Interviewer: The target is a DJ-1/PfpI family protein from Thermomonosporaceae: MRVAFVIYDGFQILDLTGPHEVFEATGRYECLVVGRRAGPVTASGGLRVHAPSGPDLAPESIDTLVVAGGAGVDEARGDAALVGWVARTARTARRVASVCSGALLLAEAGVLEGRRVTTHWGREEQLQV

The starting antibody Fv, with its heavy chain (HC) and light chain (LC) each numbered sequentially, is: VH: EVQLVESGAEVKKPGSSVKVSCMASGGTSGVNWLSWVRQAPGQGLEWMGGINVFYGIANYAQKFQGRVTITADASTSTVYMELSSLRSEDTAVYYCARVSKEYLPSRISYYLDVWGQGTTVTVSS VL: QSALTQPASLSGSPGQSITISCSGSSSDIGRNGSISWYQQHPGKAPKLIIYDASKRPSGVSDRLSGSKSGTTASLTISGLQAEDEADYYCSSNENLTNTVFGGGTKLTVL

Here is the predicted structure of the unmutated complex.
Amino acid sequence: MRVAFVIYDGFQILDLTGPHEVFEATGRYECLVVGRRAGPVTASGGLRVHAPSGPDLAPESIDTLVVAGGAGVDEARGDAALVGWVARTARTARRVASVCSGALLLAEAGVLEGRRVTTHWGREEQLQV
Amino acid sequence: EVQLVESGAEVKKPGSSVKVSCMASGGTSGVNWLSWVRQAPGQGLEWMGGINVFYGIANYAQKFQGRVTITADASTSTVYMELSSLRSEDTAVYYCARVSKEYLPSRISYYLDVWGQGTTVTVSS
Amino acid sequence: QSALTQPASLSGSPGQSITISCSGSSSDIGRNGSISWYQQHPGKAPKLIIYDASKRPSGVSDRLSGSKSGTTASLTISGLQAEDEADYYCSSNENLTNTVFGGGTKLTVL
């Protein structure tokens, strides 16, 4: 199963690395990191993470979408390509989640409109390993 | 250069168990994920299961569920595979192999790049 | 689909080129699952010769090449030599645990 972690300049490093480590530890997920483009992304604390992908993955191939929060979310909400990809991916993903202020990016993508999202995201699931 | 060294050959009776070890040594790249693959005489390769060496979290092929237990000791970089309720069709060479990955645009490539020498397990009465 | 189909055997003469096919479903070969190839000489452990369908590890001869099209992966060996006589396995992985092997191809060099 494919998990996509959305990051952007100014994202909170633990919002990526915490969930990413949990999914990776199971060995059952292909854990993809998606930035505005392939290349370096700078977390709010200054650490740089290489995003192997931009927002060009096949949206229907993503089982779980996880959006990182961070101080940079306001600028990321203005990126039409990223927001559009998040919107398309959220339509077919089985699970959509955000960490902290990452919910603002989901809101910009229209993911929250007309939905009962509290039962589909923010919901804690037990890791079955 | 990472090397995987497996324990020696075993001769076992039906109904017993076997425990094979795989020790990783050498190189600057660690072993984070390790798989077990077996090969019966004249047969192809069959994946049995694998383990995250650091966390000790194992996954098993459905065929072996309930008979195989894979464990790890991260402090010694050693993994153990135990197969219980042995039958004659469990006669095989048992390989451990490192699973590595490469991040690419839009995908991750997974492959088994380092293999142990194999452990022959013979099940006979 | 959990199986990859390879021809059981192939043969070729020294100096020829030969291609070993590996066919599967779109979920095994056509999706983001990685395709790798392994060479196994008698009595030896398998050796990785191709990963990501077409890439060679360091130390693998450039006579070995791989490709993928649709639901078929191919391994081509050019300029066949006696040392190429071995069993060849394709494999598909979608993550760290879901490893599927083909049935293997015995290559004979005549």

All structures and binding effects here are predicted by computation, not measured.

The first round makes LC N32Y and LC T97S. What happens?

Designer: Predicted affinity increases, and this variant becomes the incumbent, the design that further swaps build on. In CDR-L1, LC Asn32 only grazes target Arg2, whereas the larger tyrosine rests against target Arg2 and Ser61. In CDR-L3, LC Ser97 keeps the threonine's hydrogen bonds to the backbone of target Gly27 but gives up its packing there. The ring's added contact is a plausible cause, though the swaps are not separated.

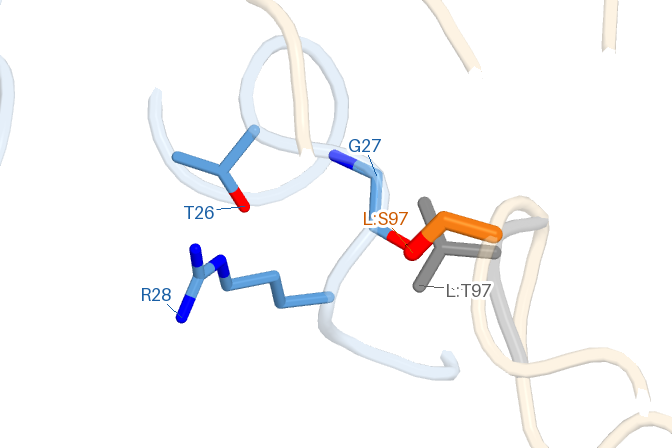
LC T97S is shown near target Thr26, Gly27 and Arg28, with the old side chain gray, the new one orange and target residues blue. The close-ups each come from a single predicted structure, whose polar contacts are dashed; the text follows the consensus of the predictions, so the two can differ.

Interviewer: What about HC N59S with LC L96Y?

Designer: Predicted affinity is about the same, so the incumbent stays. In CDR-H2, HC Ser59 still hydrogen-bonds to target Arg28, but loses the asparagine's packing there and its bond to the backbone of target Thr26. LC Tyr96 lies against target Gly27 as the leucine does, adding a backbone hydrogen bond. The losses and the gain may cancel.

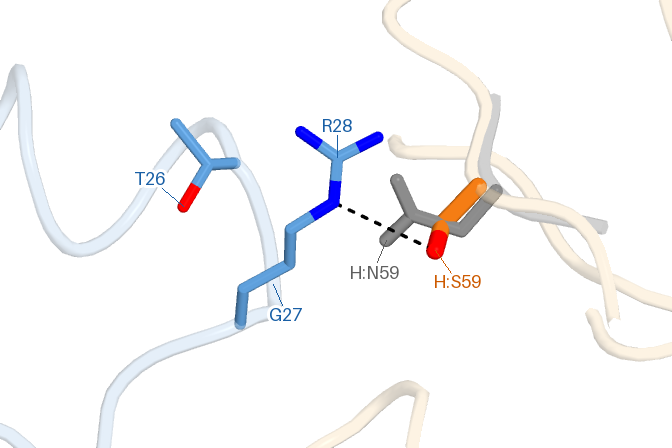
HC N59S is shown beside target Thr26, Gly27 and Arg28.

Interviewer: How do HC L104T and HC R107H, both in CDR-H3, fare?

Designer: The pair is computed to be favorable and is carried forward. The contacts don't explain why: before and after, HC position 104 only brushes target Pro52 and Ser53, and HC position 107 skims target Arg2, Glu30 and Leu32. Less positive charge near target Arg2 might help, but that is conjecture.

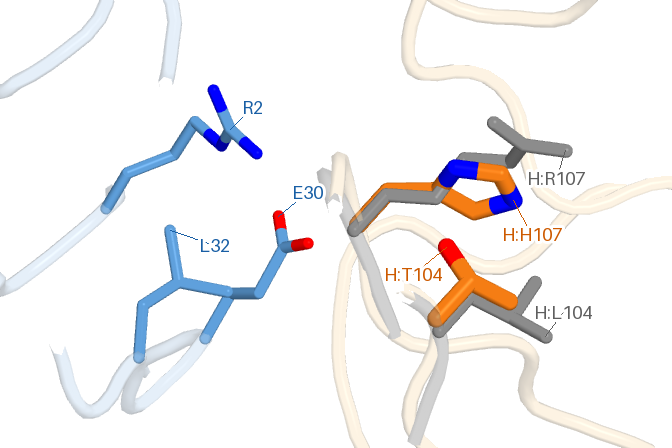
HC R107H and HC L104T appear with target Arg2, Glu30 and Leu32.

Interviewer: The next round combines HC Y110D, LC R31L and LC L96I. What is the result?

Designer: Predicted affinity decreases sharply, and the incumbent stands. The variant cannot be placed reliably on the target, so only the old contacts offer clues. LC Arg31 forms a salt bridge with target Glu60, which leucine cannot do, and LC Leu96 sits against target Gly27. HC Tyr110 lightly touches target Tyr29 and Glu30, where an aspartate could meet charge repulsion. Any of these swaps could contribute.

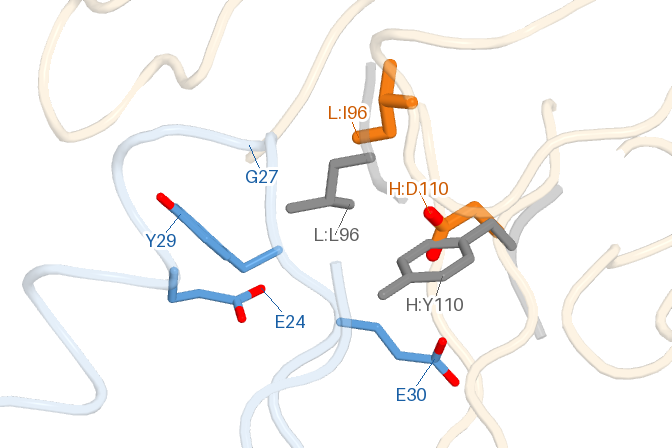
LC L96I and HC Y110D are laid onto the earlier design's pose, near target Glu24, Gly27, Tyr29 and Glu30.

Interviewer: And HC K101R with HC Y103L, in CDR-H3?

Designer: That is computed to be strongly unfavorable, and neither is kept. In the incumbent, HC Lys101 pairs with the charge of target Glu24, on a helix, while HC Tyr103 leans on target Pro52, in a loop. No dependable binding arrangement emerges for the variant. Arginine preserves the charge but may fit poorly, or leucine may be a poor substitute for the ring.

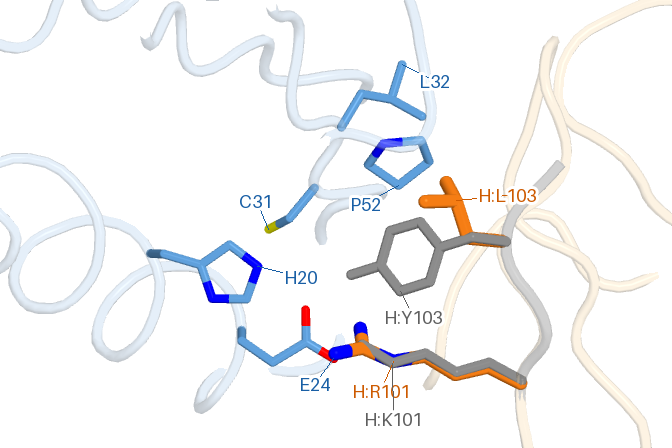
HC Y103L and HC K101R are overlaid on the earlier design's pose, with target His20, Glu24, Cys31, Leu32 and Pro52.

Interviewer: What comes of HC Y103T, LC E94K and LC L96A?

Designer: They leave predicted affinity essentially unchanged, and the incumbent remains. HC Thr103 retains the contact with target Pro52, so a ring there seems dispensable in this combination. LC position 94 hardly reaches target Glu30 with either charge. LC Ala96 trades the leucine's packing against target Gly27 for a backbone hydrogen bond.

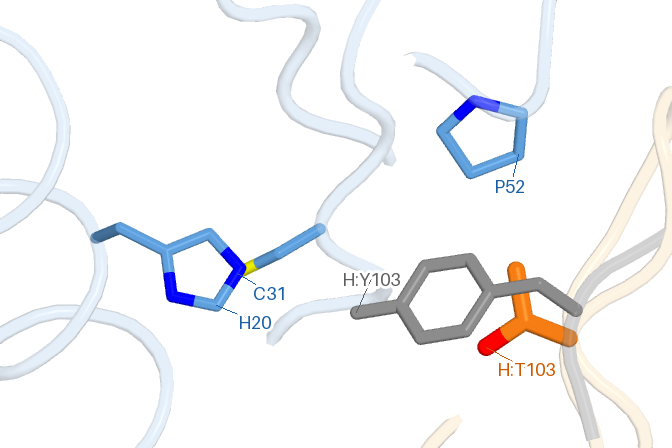
HC Y103T is drawn with target His20, Cys31 and Pro52.

Interviewer: Now take HC N52E, HC N59M and LC Y32F.

Designer: A large decrease in predicted affinity follows, so they are discarded. The incumbent's HC Asn52 and HC Asn59 hydrogen-bond to the target backbone at Ala25 and Thr26, respectively, and the latter also engages target Arg28. LC Tyr32 contacts target Arg2, Ala58 and Ser61. The variant's placement is too uncertain to read, but neither glutamate nor methionine can donate a hydrogen bond as an amide does, which may matter.

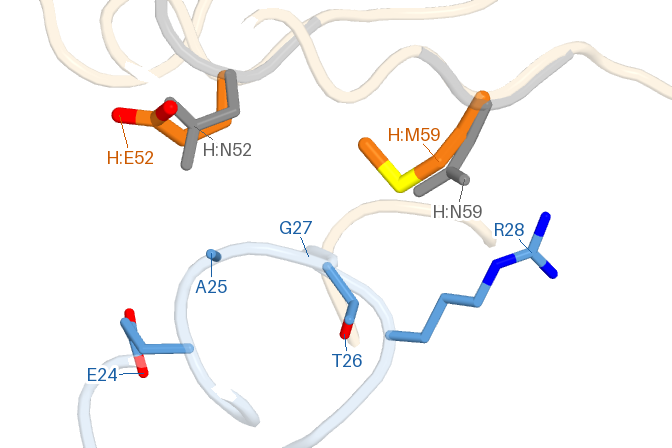
HC N59M and HC N52E are set onto the earlier design's pose, alongside target Glu24 through Arg28.

Interviewer: What do HC Y103W and HC S106P do?

Designer: Predicted affinity decreases, and the incumbent holds. HC Trp103 extends beyond target Pro52 to Cys31 and Leu32. However, HC Pro106 loses the serine's backbone hydrogen bond to target Arg2 and makes only glancing contacts. Neighboring HC Pro105 exchanges its bond to target Ser53 for contact with target Pro52, and LC Tyr32 shifts from target Ser61 to Pro59. Extra bulk or proline's rigidity may be reshaping CDR-H3.

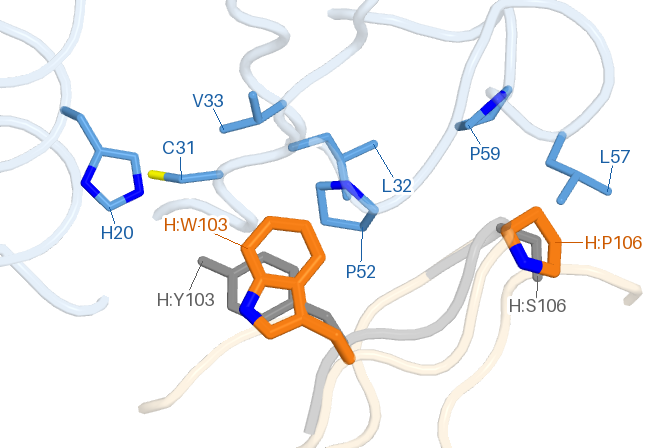
HC Y103W and HC S106P are shown among target residues including Cys31, Leu32, Pro52, Leu57 and Pro59.

Interviewer: How about HC N32R together with LC E94K and LC L96A?

Designer: This set is computed to be favorable and gives the new incumbent. In CDR-H1, HC Asn32 has no lasting target contact, but the long, positive arginine forms a salt bridge with target Glu21 on the helix. LC Lys94 remains marginal to target Glu30, and LC Ala96 eases away from target Gly27. Elsewhere, HC Pro105 gains target Leu57, LC Tyr32 moves from target Ser61 to Pro59, and HC Ser106 loses its bond to target Arg2.

The salt bridge is the likeliest explanation, since the same LC swaps bring no gain alongside HC Y103T, but that comparison does not isolate it.

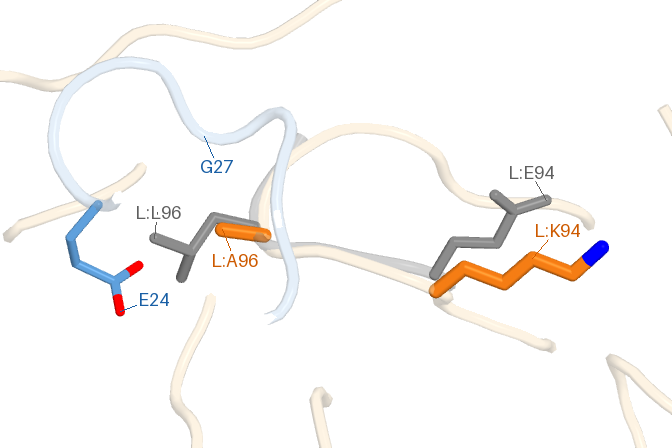
LC L96A and LC E94K appear with target Glu24 and Gly27.

Interviewer: What is the prediction for HC N59D plus HC T104I?

Designer: It is computed to be unfavorable, so both are dropped. HC Asp59 makes a salt bridge with target Arg28 but loses the hydrogen bond to the backbone of target Thr26. HC Ile104, like the threonine, stays peripheral. At target Gly27, LC Ala96 gains a hydrogen bond while LC Ser97 loses one. The amide's backbone contact may be worth more than the charge pair.

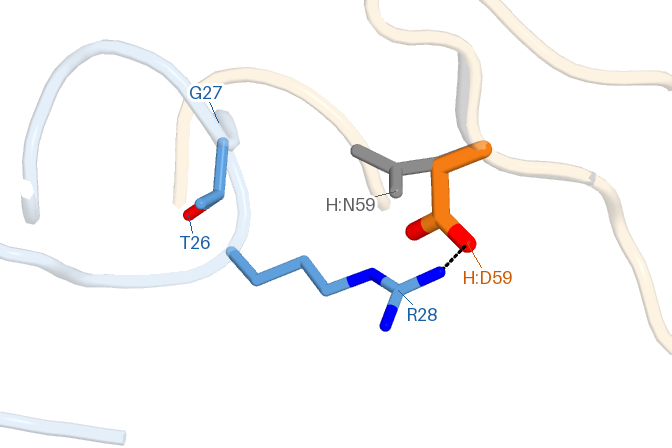
HC N59D is drawn next to target Thr26, Gly27 and Arg28.

Interviewer: HC H107R and LC K94E restore starting residues. With what effect?

Designer: Predicted affinity decreases, so the incumbent keeps its histidine and lysine. Both positions touch the target only faintly either way. Elsewhere, HC Ser106 regains its bond to target Arg2 and LC Arg31 its salt bridge with target Glu60, while HC Pro105 loses target Leu57 and LC Tyr32 returns from target Pro59 to Ser61. These mixed changes give no clear reason. Like charges might be responsible, with HC Arg107 near target Arg2 and LC Glu94 near target Glu30.

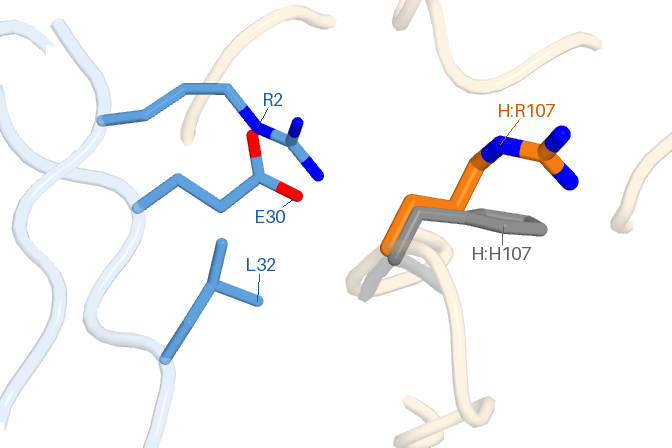
HC H107R is shown with target Arg2, Glu30 and Leu32.

Interviewer: Where do HC I57V and HC Y103R lead?

Designer: To a steep decrease in predicted affinity, and the incumbent stays. HC Ile57 nestles against target Ala25, which the shorter valine scarcely reaches. HC Arg103 gives up the tyrosine's contact with target Pro52 for a hydrogen bond to the backbone of target Cys31. The salt bridge from HC Arg32 to target Glu21 also disappears, as does packing at target Leu57 and Pro59. Recovered bonds to target Arg2 and Glu60 apparently cannot compensate.

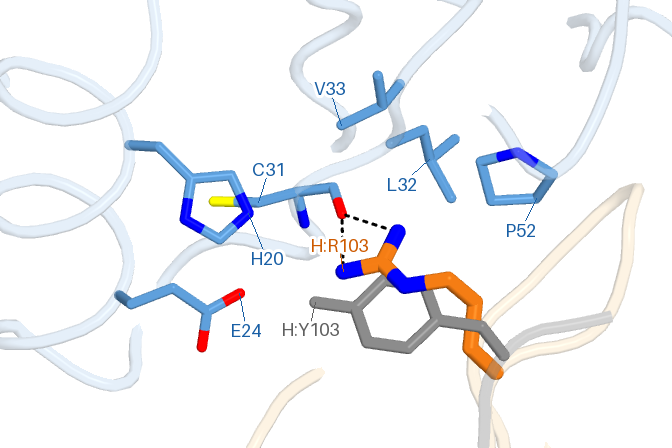
HC Y103R is pictured among target residues including His20, Glu24, Cys31 and Pro52.

Interviewer: And the round with HC L34I, HC S109A and LC N98D?

Designer: It is computed to be roughly neutral and is not adopted. Neither HC position engages the target steadily, before or after. LC Asp98 forms a salt bridge with target Arg28, where the asparagine has no stable contact. The cost of stripping water from the charges may offset their attraction.

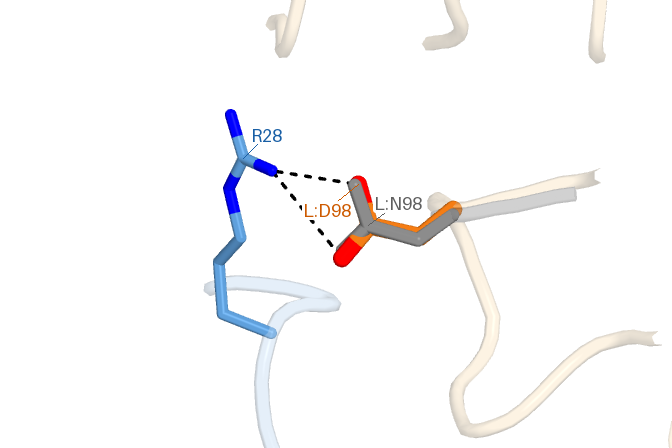
LC N98D is shown beside target Arg28.

Interviewer: What happens with HC I108Q and HC Y110W?

Designer: Predicted affinity decreases, leaving the incumbent in place. HC Ile108 lies along a target strand at Glu30, Cys31 and Leu32. Glutamine keeps the backbone hydrogen bond and packing at target Glu30 and bonds to the backbone of target Cys31, but no longer packs against that cysteine or target Leu32. HC Trp110 presses closer to target Glu30 than the tyrosine does. The lost nonpolar contact may outweigh these additions.

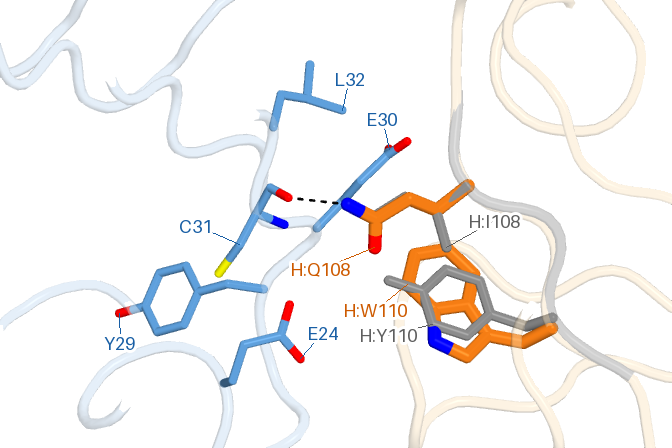
HC I108Q and HC Y110W appear with target Glu24 and Tyr29 through Leu32.

Interviewer: How do HC Y55L, HC Y110D and LC Y32S turn out?

Designer: The combination is computed to be highly unfavorable and is not kept. In the incumbent, HC Tyr55 hydrogen-bonds to target Glu21 and covers both it and target Ala25, while LC Tyr32 rests on target Pro59. The variant has no trustworthy pose, but it removes both rings and could put an acid near target Glu30. HC Y110D features in both this and an earlier large loss, which makes it suspect, though it never appears alone.

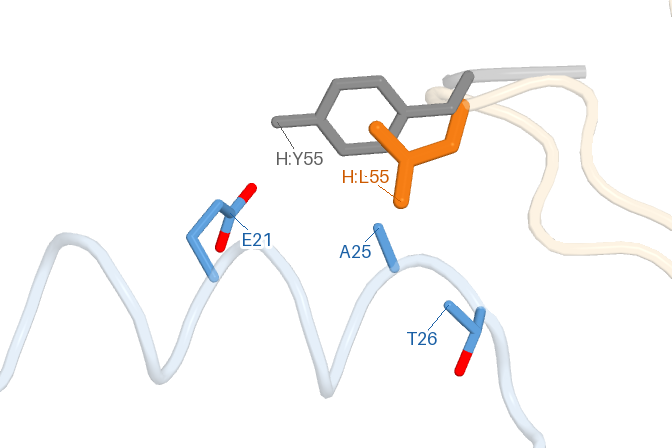
HC Y55L is superimposed on the earlier design's pose, with target Glu21, Ala25 and Thr26.

Interviewer: Which design is best overall?

Designer: The incumbent from the ninth round, carrying HC N32R, L104T and R107H, and LC N32Y, E94K, L96A and T97S. Its predicted affinity is far above that of the start, and its interface is modelled with confidence.

Its sequence is: VH: EVQLVESGAEVKKPGSSVKVSCMASGGTSGVRWLSWVRQAPGQGLEWMGGINVFYGIANYAQKFQGRVTITADASTSTVYMELSSLRSEDTAVYYCARVSKEYTPSHISYYLDVWGQGTTVTVSS VL: QSALTQPASLSGSPGQSITISCSGSSSDIGRYGSISWYQQHPGKAPKLIIYDASKRPSGVSDRLSGSKSGTTASLTISGLQAEDEADYYCSSNKNASNTVFGGGTKLTVL

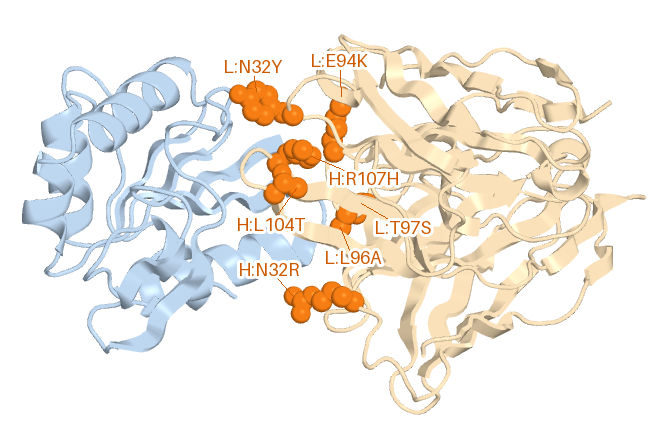
The whole final complex is shown with the target pale blue, the binder pale orange and side chains that differ from the start as orange spheres.

Interviewer: So what does this target want from a binder?

Designer: The predictions favor positive side chains facing the acidic helix: HC Arg32 at target Glu21 and HC Lys101 at target Glu24. They also favor aromatic or nonpolar cover, with HC Tyr55 and HC Ile57 over target Ala25, HC Ile108 along the strand, and HC Pro105 and LC Tyr32 on the loop at target Leu57 and Pro59. At HC position 103, tyrosine suits target Pro52, and threonine appears tolerable.

Along target Ala25 to Arg28, the preferred design hydrogen-bonds to the backbone through small polar residues: HC Asn52, HC Asn59, LC Asn95 and LC Ser97. HC Trp33 covers the same stretch, though it is never varied, and neither are LC Asn95 and HC Pro105.

Because the swaps come in groups, the cautions are inferences. The predictions lean against replacing the CDR-H2 asparagines, trimming HC Tyr55 or HC Ile57, making HC position 108 polar, putting arginine at HC position 101 or 103 or proline at HC position 106, and placing acids near target Glu30. Neither variant that adds a salt bridge to target Arg28 raises predicted affinity, so around that loop the predictions favor preserving backbone hydrogen bonds over adding charge.